# Mutating an antibody Fv against a ChsH2 zinc ribbon protein

A long, positively charged arginine reaches from a strand of the target to meet both a phenylalanine and an aspartate of the starting antibody. The target is a ChsH2 rubredoxin-like zinc ribbon domain-containing protein from Halobacteria, possibly just one domain of it. Every structure and binding effect described here is predicted by computation, not measured.

Target: MTAGEVPTYAEGEGLKHESWARALRDGVLLGQECADCEHVLGTPKSVCPGCSGRSLVTVRLPTSGKVFSETTIEVTPEGLGDRYQVGVVDLGPTRLLGRMSDEVEIGDTVAFDGFVEYEDLPGPRFVAEPTG

Starting Fv: VH: EVKLHQSGAELVNPGASVKISCKAPGYIFNSGAMEWVKQRPGHGLEWIGEIYPLSGVINYNEKFKDKATFTADTSSNTAYMQLSSLTSDDSAVYYCAKGRIRYWGQGTTVTVSS VL: DIELTQSPSSMYASLGERVTITCKASQDVLANVNWFQQKPGKSPKTLIYHSKFLADGVPSRFSGSGSGQDYSLIISSLEFEDMGIYYCLQLFDFPYTFGGGTKLELK

The predicted pose of the binder on its target:
């Protein structure tokens, strides 16, 4: 996507993983809401896990949330440095796994900051915000 | 079907605070955000912000960040909005809404005396 | 903030007439648009959510369409009870914002 443009996505047919990944790389955090039961998903699916309906519509997820769980990875992966932290962030409507740029604890407030690449698959990145 | 019930009308003095309640059915209350909306005559509708009652995540419209405070009580399925330091500009009808603003409360009229 | 421009701001229409009200967003909102009807002294009533889905209990003469930045509410055959003010709302990005409203009056 060129700078300053929002990517075009298929509407009414649901969000594809490729489109989700492209939006993420452009700094846009997309998810899905079921138009039938209002269940919210952080990663694309074709069928609503809440009601088995197929009316999954594309929504933008909130970009701030609270750390629900976290784990520190001690392995020194190529290109990622010595150690790093991943966590599940409760964004409100749904929970999302992401890479932490700062050391965080359960309950900390974090904000979506961009993405990281792992084996050509992007994942969301979060940074700590001051406690409010 | 989905019924949101708000607290009654308020007549208050300038500089005071007021707290508006909104009760929803439990399965609705525990799913998604409670939204808050202001309507003044001649000024249309303004989104104040939202609270996710289970997680405690709150998103304020920056315009209202110093005016409104959201809380929620999951044991009573009731959300609250407190408005502080009231002025005549705060005289309005305030709505709660659920389901990504599909289900509306009946409204609470706040009148700040002159 | 995403601005929503409703057109027209007010209009007169005859019973049985097809009515179209438009809502233009300042950026793509990915069909995250709701439509509401409001009558004097009443809370808003949701007609359409996510651009095209008809809310429960809303007559089938109401429909919604659009994509990208351009959205429409359509009343296929105007009825007397349809008088009121119509609003669009975008729920794509914070702050969520409403259109300025369209007042629909009987000619």
């Amino acid at each position: 996507m060129t700078a300053g443009e929002v990517p075009t996505y298929a509407e009414g047919e649901g969000l594809k993983h490729e489109s989700w990944a492209r939006a993420l790389r452009d700094g846009v955090l997309l998810g899905q809401e079921c138009a039938d039961c209002e269940h919210v998903l952080g990663t694309p699916k074709s069928v609503c896990p809440g009601c088995s309906g197929r009316s999954l519509v594309t929504v933008r997820l909130p970009t701030s949330g609270k750390v629900f769980s976290e784990t520190t990875i001690e392995v020194t992966p190529e290109g990622l440095g010595d150690r790093y932290q991943v966590g599940v962030v409760d964004l409100g409507p749904t929970r999302l796994l992401g890479r932490m740029s700062d050391e965080v604890e359960i309950g900390d407030t974090v904000a979506f900051d961009g993405f990281v690449e792992y084996e050509d698959l992007p994942g969301p990145r979060f940074v700590a915000e001051p406690t409010g | 079907e989905v019924k949101l019930h708000q607290s009654g009308a308020e007549l208050v003095n300038p500089g005071a605070s007021v707290k508006i309640s909104c009760k929803a059915p439990g399965y609705i209350f525990n799913s998604g955000a409670m939204e808050w909306v202001k309507q003044r005559p001649g000024h249309g509708l303004e989104w104040i912000g939202e609270i996710y009652p289970l997680s405690g995540v709150i998103n304020y419209n920056e315009k209202f960040k110093d005016k409104a405070t959201f809380t929620a009580d999951t044991s009573s399925n009731t959300a609250y909005m407190q408005l502080s330091s009231l002025t005549s500009d705060d005289s309005a009808v305030y709505y709660c809404a659920k389901g990504r603003i599909r289900y509306w409360g009946q409204g609470t009229t706040v009148t700040v005396s002159s | 903030d995403i601005e929503l421009t409703q057109s027209p701001s007010s209009m007169y229409a005859s019973l049985g007439e097809r009515v179209t009200i438009t809502c233009k967003a300042s950026q793509d909102v990915l069909a995250n648009v709701n439509w509401f009807q409001q009558k004097p002294g009443k809370s808003p009533k949701t007609l359409i959510y996510h651009s095209k889905f008809l809310a429960d209990g809303v007559p089938s003469r109401f429909s919604g369409s659009g994509s990208g930045q351009d959205y429409s509410l359509i009343i296929s055959s105007l009825e007397f009870e349809d008088m009121g003010i119509y609003y669009c709302l975008q729920l794509f990005d914070f702050p969520y914002t409403f259109g300025g409203g369209t007042k629909l009056e009987l000619k």

Numbering runs sequentially along each chain. Each round is compared with the baseline, the best design up to that point.

## Round 1: VL p.Asn32Ser

With p.Asn32Ser in CDR-L1, the Fv is expected to be a weaker binder. VL Asn32 hydrogen-bonds to the backbone of target Thr58, whereas the shorter serine only grazes that residue, probably for lack of reach. VL Phe53 also loses contact with target Ser55.

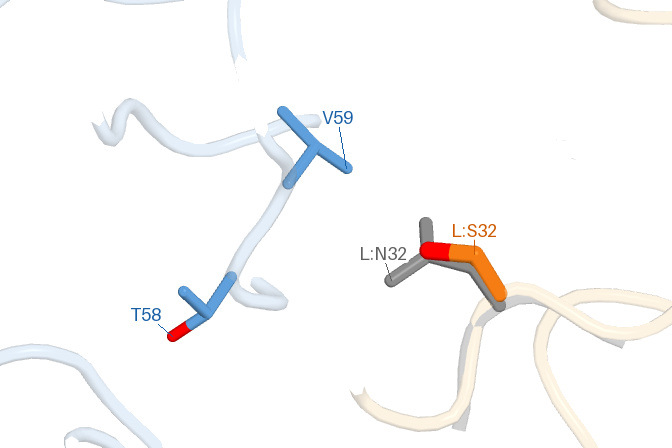
VL p.Asn32Ser near target Thr58 and Val59, with the old side chain gray, the new one orange and target residues blue. Each close-up shows one of several predicted models, with close polar atoms joined by dashes; the description keeps to bonds found in a majority of the models.

## Round 2: VH p.Ser55Asp

The p.Ser55Asp variant of CDR-H2 is expected to be a much weaker binder. VH Ser55 brushes target Lys66, Asp90 and Gly92. With aspartate, no reliable complex emerges, so repulsion from Asp90 is a plausible but unconfirmed cause.

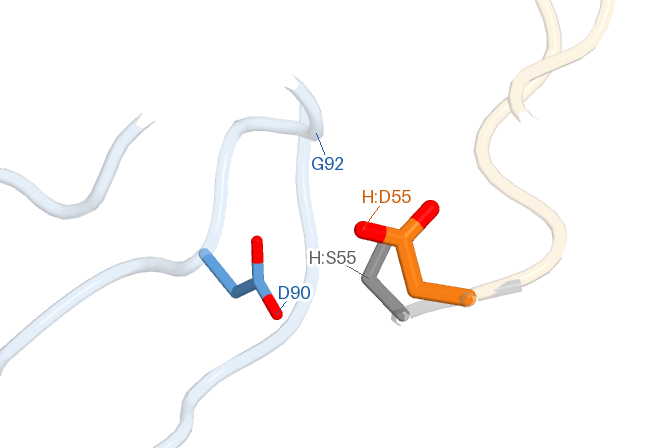
VH p.Ser55Asp beside target Asp90 and Gly92.

## Round 3: VH p.Tyr103Phe

Making p.Tyr103Phe in CDR-H3 is expected to give a weaker binder. VH Tyr103 hydrogen-bonds to target Glu38, while phenylalanine hardly meets it, suggesting that the hydroxyl matters. VL Phe53 again loses target Ser55.

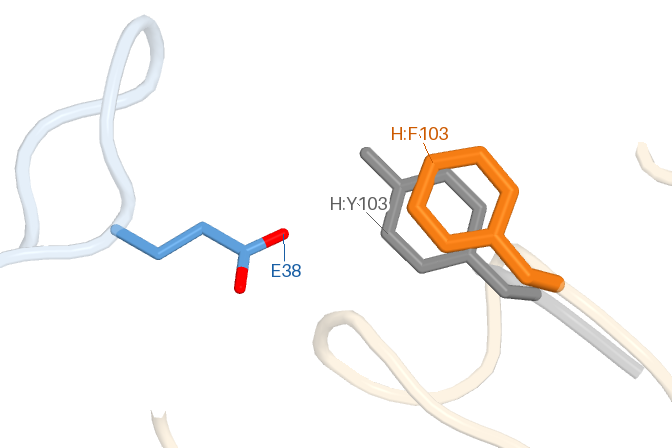
VH p.Tyr103Phe with target Glu38.

## Round 4: VH p.Val57Ile

An Fv carrying p.Val57Ile in CDR-H2 is expected to be a stronger binder and becomes the baseline. VH Val57 rests against target Leu91 and Gly92, and isoleucine keeps only Leu91. A larger hydrophobic side chain may suit that leucine, but the contacts do not explain the gain.

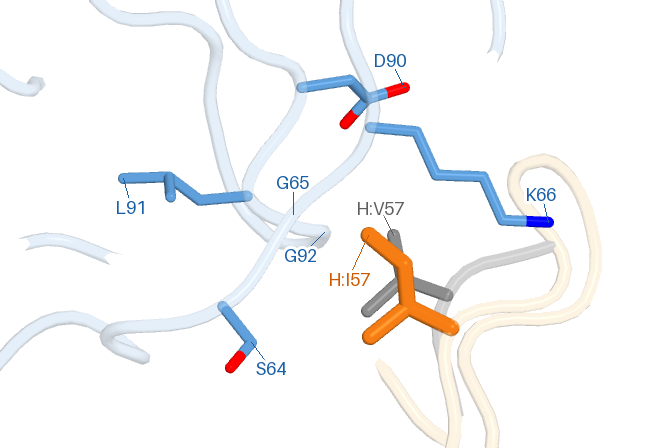
VH p.Val57Ile among target Ser64 to Lys66 and Asp90 to Gly92.

## Round 5: VL p.Asn32Leu

A much weaker binder is expected from p.Asn32Leu, and its placement on the target is uncertain. Leucine is close to asparagine in size, but its side chain cannot hydrogen-bond to the backbone of target Thr58. Alongside the serine result, this suggests a need for both reach and polarity.

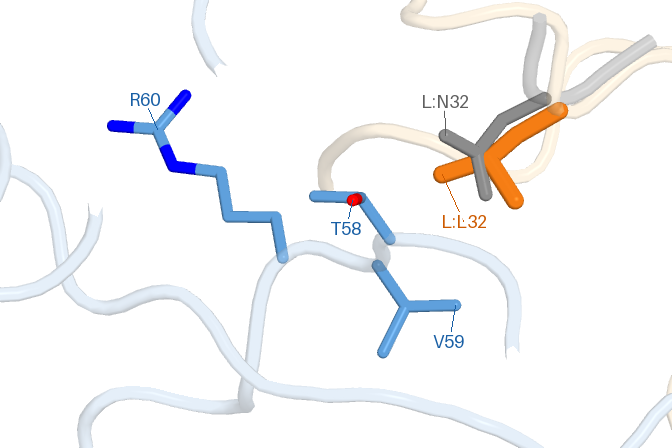
VL p.Asn32Leu near target Thr58, Val59 and Arg60.

## Round 6: VL p.Phe53Gly

The CDR-L2 mutation p.Phe53Gly is expected to produce a much weaker binder. The VL Phe53 ring covers target Ala35, Ser55 and Val57. Glycine removes that surface and may loosen the loop, though no dependable complex is available to confirm either effect.

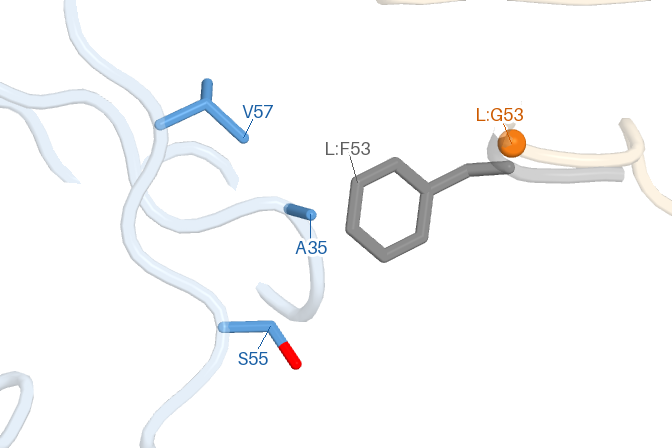
VL p.Phe53Gly with target Ala35, Ser55 and Val57.

## Round 7: VL p.Phe53Leu

With p.Phe53Leu, the design is expected to be a weaker binder. Leucine only skims target Ala35 and Val57, and VL framework residue Tyr49 stops leaning on Ala35. A salt bridge gained between VH Arg102 and target Glu33 does not compensate. This patch seems to need a broad ring as well as hydrophobicity.

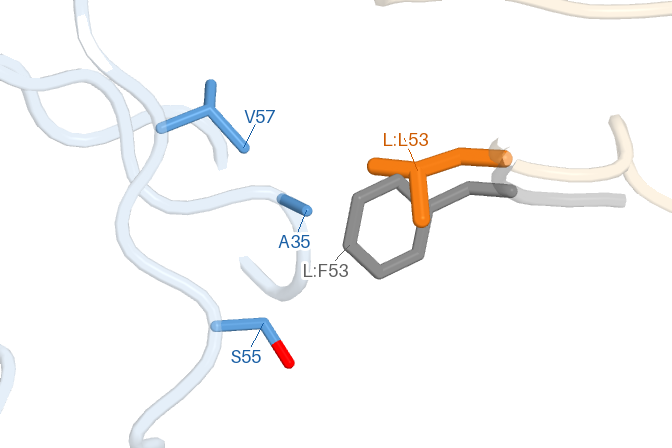
VL p.Phe53Leu facing target Ala35, Ser55 and Val57.

## Round 8: VH p.Tyr52Ser

In CDR-H2, p.Tyr52Ser is expected to yield a much weaker binder. VH Tyr52 lies against target loop residues Gly92 and Pro93, while serine scarcely reaches Gly92. Although VH Arg100 gains contact with target Val59, such a short side chain probably leaves the loop unsupported.

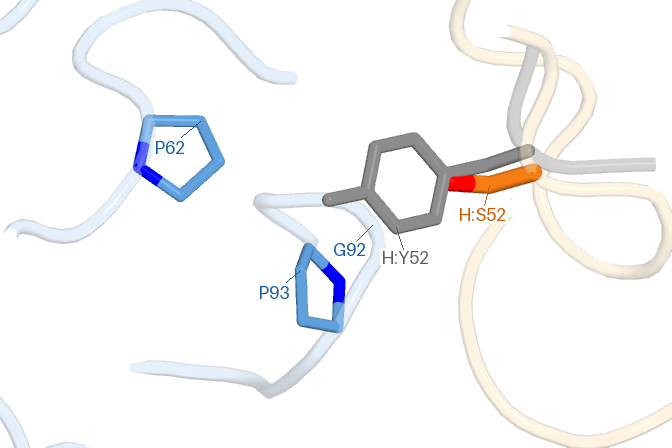
VH p.Tyr52Ser near target Pro62, Gly92 and Pro93.

## Round 9: VL p.Asn32Ile/p.Phe92Trp

Combining p.Asn32Ile with p.Phe92Trp in CDR-L3 is expected to make a much weaker binder. In the baseline, VL Asn32 bonds to the target Thr58 backbone and VL Phe92 contacts target Val6 and Arg60. The double mutant cannot be placed with confidence. Isoleucine lacks the amide, as leucine does, but this round alone cannot separate the mutations.

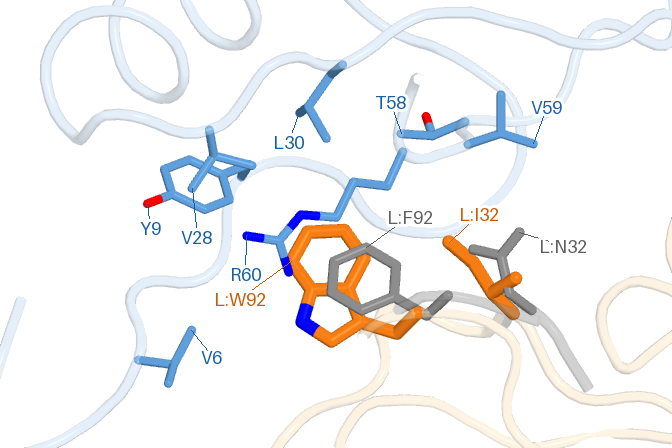
VL p.Asn32Ile/p.Phe92Trp near target Val6, Leu30, Thr58 and Arg60.

## Round 10: VH p.Tyr52Gln

The p.Tyr52Gln variant is expected to be a comparable binder, so tyrosine stays. Glutamine trades the ring's contacts with target Gly92 and Pro93 for a hydrogen bond to the target Leu91 backbone. VH Ile57 switches from Leu91 to target Ser64, and VH Arg100 gains target Val59. Unlike serine, glutamine seems long enough to engage the loop another way.

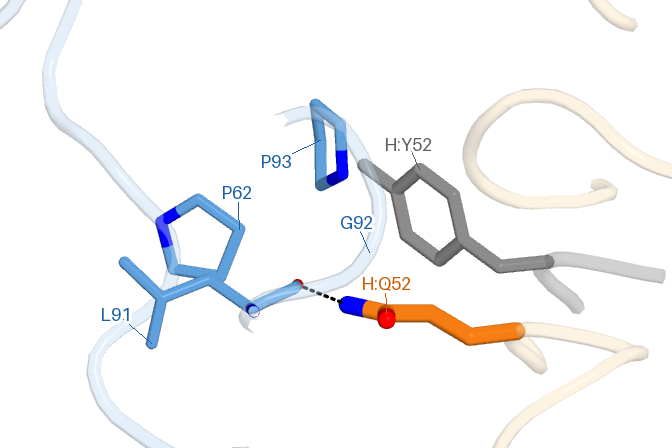
VH p.Tyr52Gln with target Pro62, Leu91, Gly92 and Pro93.

## Round 11: VH p.Ile57Leu

Predicted binding is about the same with p.Ile57Leu, and isoleucine remains. Leucine keeps target Leu91 and adds Gly65, Lys66 and Asp90, while VH Arg100 gains target Val59. Touching more residues need not mean a better fit.

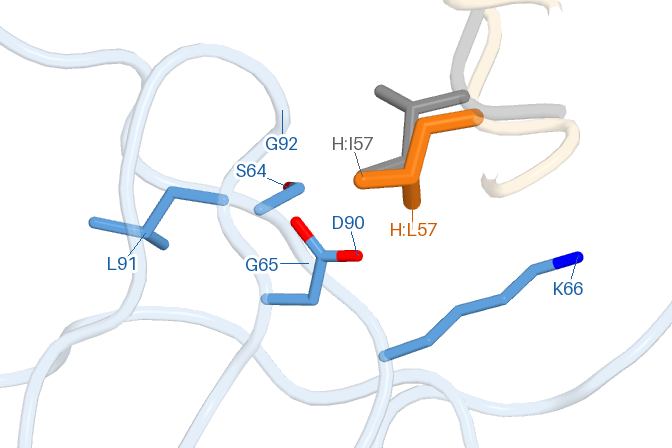
VH p.Ile57Leu beside target Gly65, Lys66, Asp90 and Leu91.

## Round 12: VL p.Phe92Trp

On its own, p.Phe92Trp is expected to make a stronger binder, and it joins the baseline. Tryptophan retains phenylalanine's contacts with target Val6 and Arg60 and extends to target Leu30 and Val59. Its larger ring probably covers this hydrophobic patch more fully. That points to VL p.Asn32Ile as the likely liability in round 9.

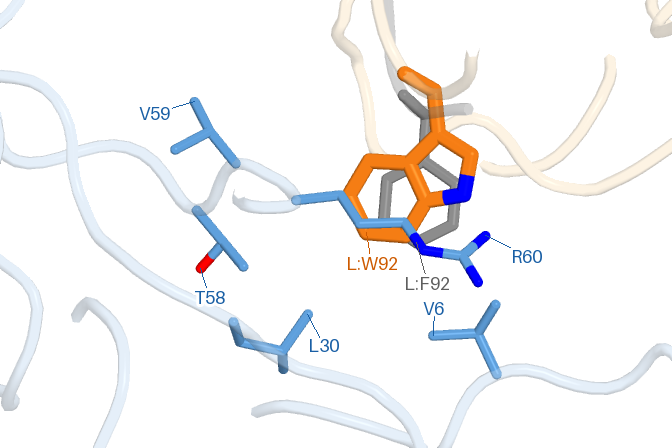
VL p.Phe92Trp among target Val6, Leu30, Val59 and Arg60.

## Round 13: VL p.Asp93Leu

Introducing p.Asp93Leu into CDR-L3 is expected to give a similar binder, leaving the baseline as it is. VL Asp93 forms a salt bridge with target Arg60, whereas leucine nestles against Arg60 and target Ala3. VH Ile57 loses target Lys66. Nonpolar contact may offset the missing charge pair.

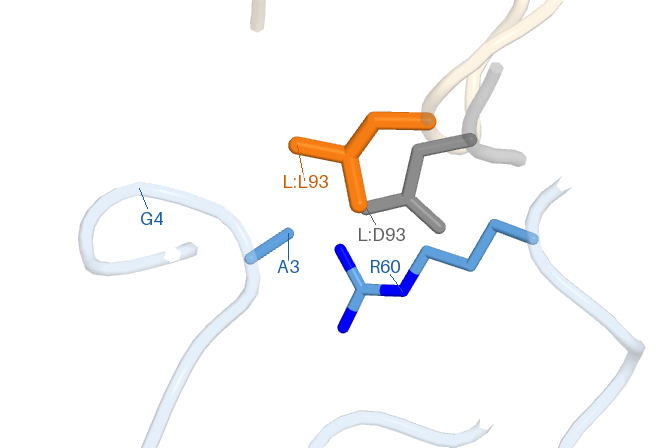
VL p.Asp93Leu near target Ala3, Gly4 and Arg60.

## Round 14: VH p.Ser55Thr

Little change in binding is expected from p.Ser55Thr, which is not retained. Serine grazes target Lys66 and Asp90, while threonine sits more closely against Asp90. VH Ile57 exchanges Asp90 for target Gly65, and VL His50 gains a hydrogen bond to target Glu33. The extra methyl group appears to be merely tolerated.

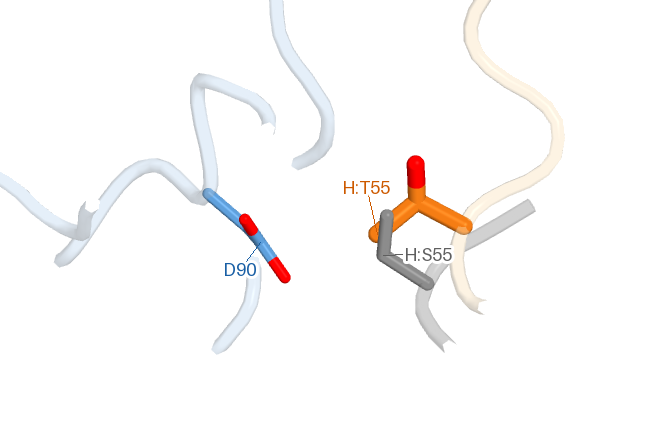
VH p.Ser55Thr with target Asp90.

## Round 15: VH p.Leu54Arg/p.Ser55Ile

With p.Leu54Arg/p.Ser55Ile in CDR-H2, the Fv is expected to be a stronger binder and becomes the baseline. VH Leu54 has no consistent target contact. Arginine there forms a salt bridge with target Asp90 and hydrogen-bonds to the target Gly92 backbone, despite lying near the like-charged target Arg95. VH Ile55 presses against target Lys66, Asp90 and Leu91, where serine made only glancing contact.

The Fv also repositions: VH Tyr52 gains target Pro62, and VH Ile57 moves from target Lys66, Asp90 and Leu91 to Ser64 and Gly65. Charge pairing and fuller packing may both help, but neither mutation is tested alone.

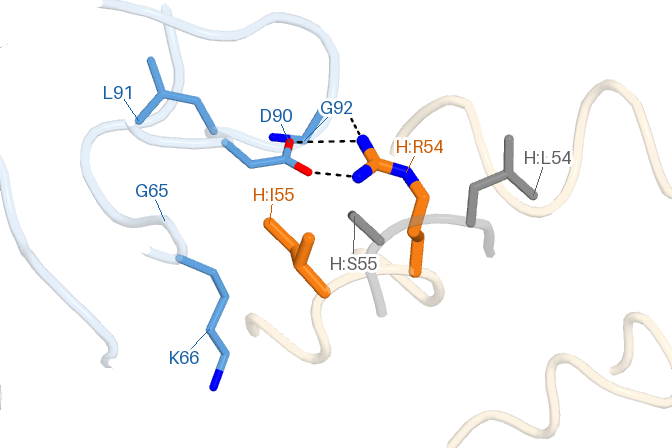
VH p.Leu54Arg/p.Ser55Ile near target Lys66, Asp90, Leu91 and Gly92.

## Round 16: VL p.Phe53Tyr

The p.Phe53Tyr design is expected to be a comparable binder, and phenylalanine stays. Both rings cover target Ala35, Ser55 and Val57, although VL Ala31 loses target Glu11 in the mutant. Given the glycine and leucine results, the ring appears to be what counts.

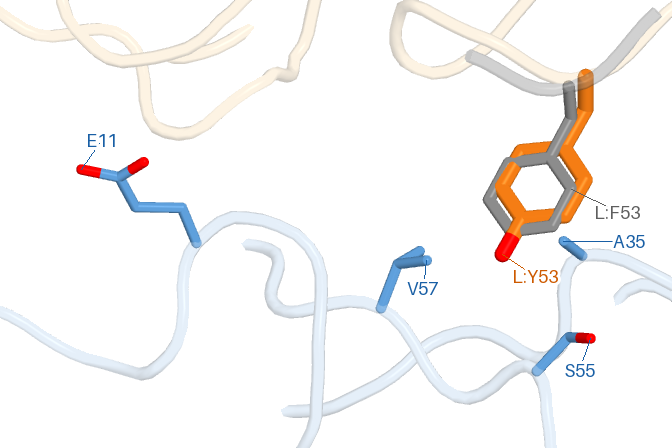
VL p.Phe53Tyr with target Glu11, Ala35, Ser55 and Val57.

## Round 17: VL p.Leu91Asn/p.Asp93Leu

A similar binder is expected from p.Leu91Asn/p.Asp93Leu in CDR-L3, so neither mutation is adopted. VL position 91 makes no lasting target contact with either side chain, and VL Leu93 again replaces the salt bridge to target Arg60 with packing. VH Arg102 loses its bridge to target Glu33 and its packing against target Glu38, and VL Ala31 loses target Glu11. Why these losses cost so little is unclear.

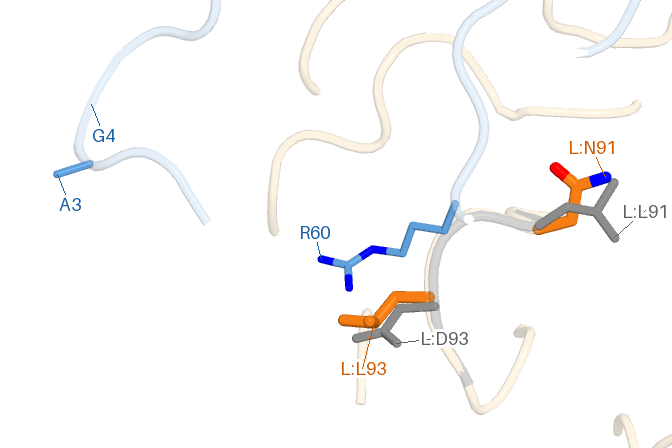
VL p.Leu91Asn/p.Asp93Leu near target Ala3, Gly4 and Arg60.

## The resulting design

The best design comes from round 15 and carries VH p.Leu54Arg/p.Ser55Ile/p.Val57Ile and VL p.Phe92Trp. It is expected to be a much stronger binder than the starting Fv, and its interface is modelled with confidence.

Final Fv: VH: EVKLHQSGAELVNPGASVKISCKAPGYIFNSGAMEWVKQRPGHGLEWIGEIYPRIGIINYNEKFKDKATFTADTSSNTAYMQLSSLTSDDSAVYYCAKGRIRYWGQGTTVTVSS VL: DIELTQSPSSMYASLGERVTITCKASQDVLANVNWFQQKPGKSPKTLIYHSKFLADGVPSRFSGSGSGQDYSLIISSLEFEDMGIYYCLQLWDFPYTFGGGTKLELK

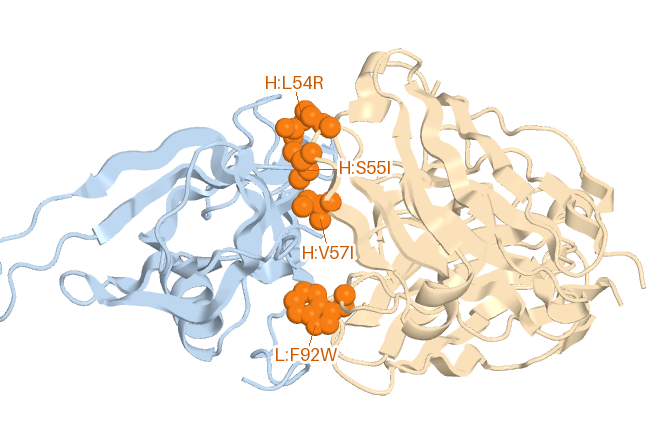
The whole final complex, with the target pale blue, the Fv pale orange and side chains that differ from the start as orange spheres.

## What this target wants

On VL, the predictions favor tryptophan at 92 against target Val6, Leu30 and Arg60, and phenylalanine or tyrosine at 53 over target Ala35, Ser55 and Val57. Asparagine at 32 is preferred for its bond to the target Thr58 backbone. Position 93 accepts either aspartate or leucine.

On VH, they favor Arg54 and Ile55 together around target Asp90, isoleucine or leucine at 57, and tyrosine or glutamine at 52 beside target Leu91 to Pro93. Target Glu38 prefers the hydroxyl of VH Tyr103. VH Arg100 and Arg102 supply salt bridges to the acidic Glu33 and Glu38 patch, though neither is tested by mutation.

The predictions argue against aspartate at VH 55, serine at VH 52, phenylalanine at VH 103, shortening the side chain or making it nonpolar at VL 32, and removing the ring at VL 53.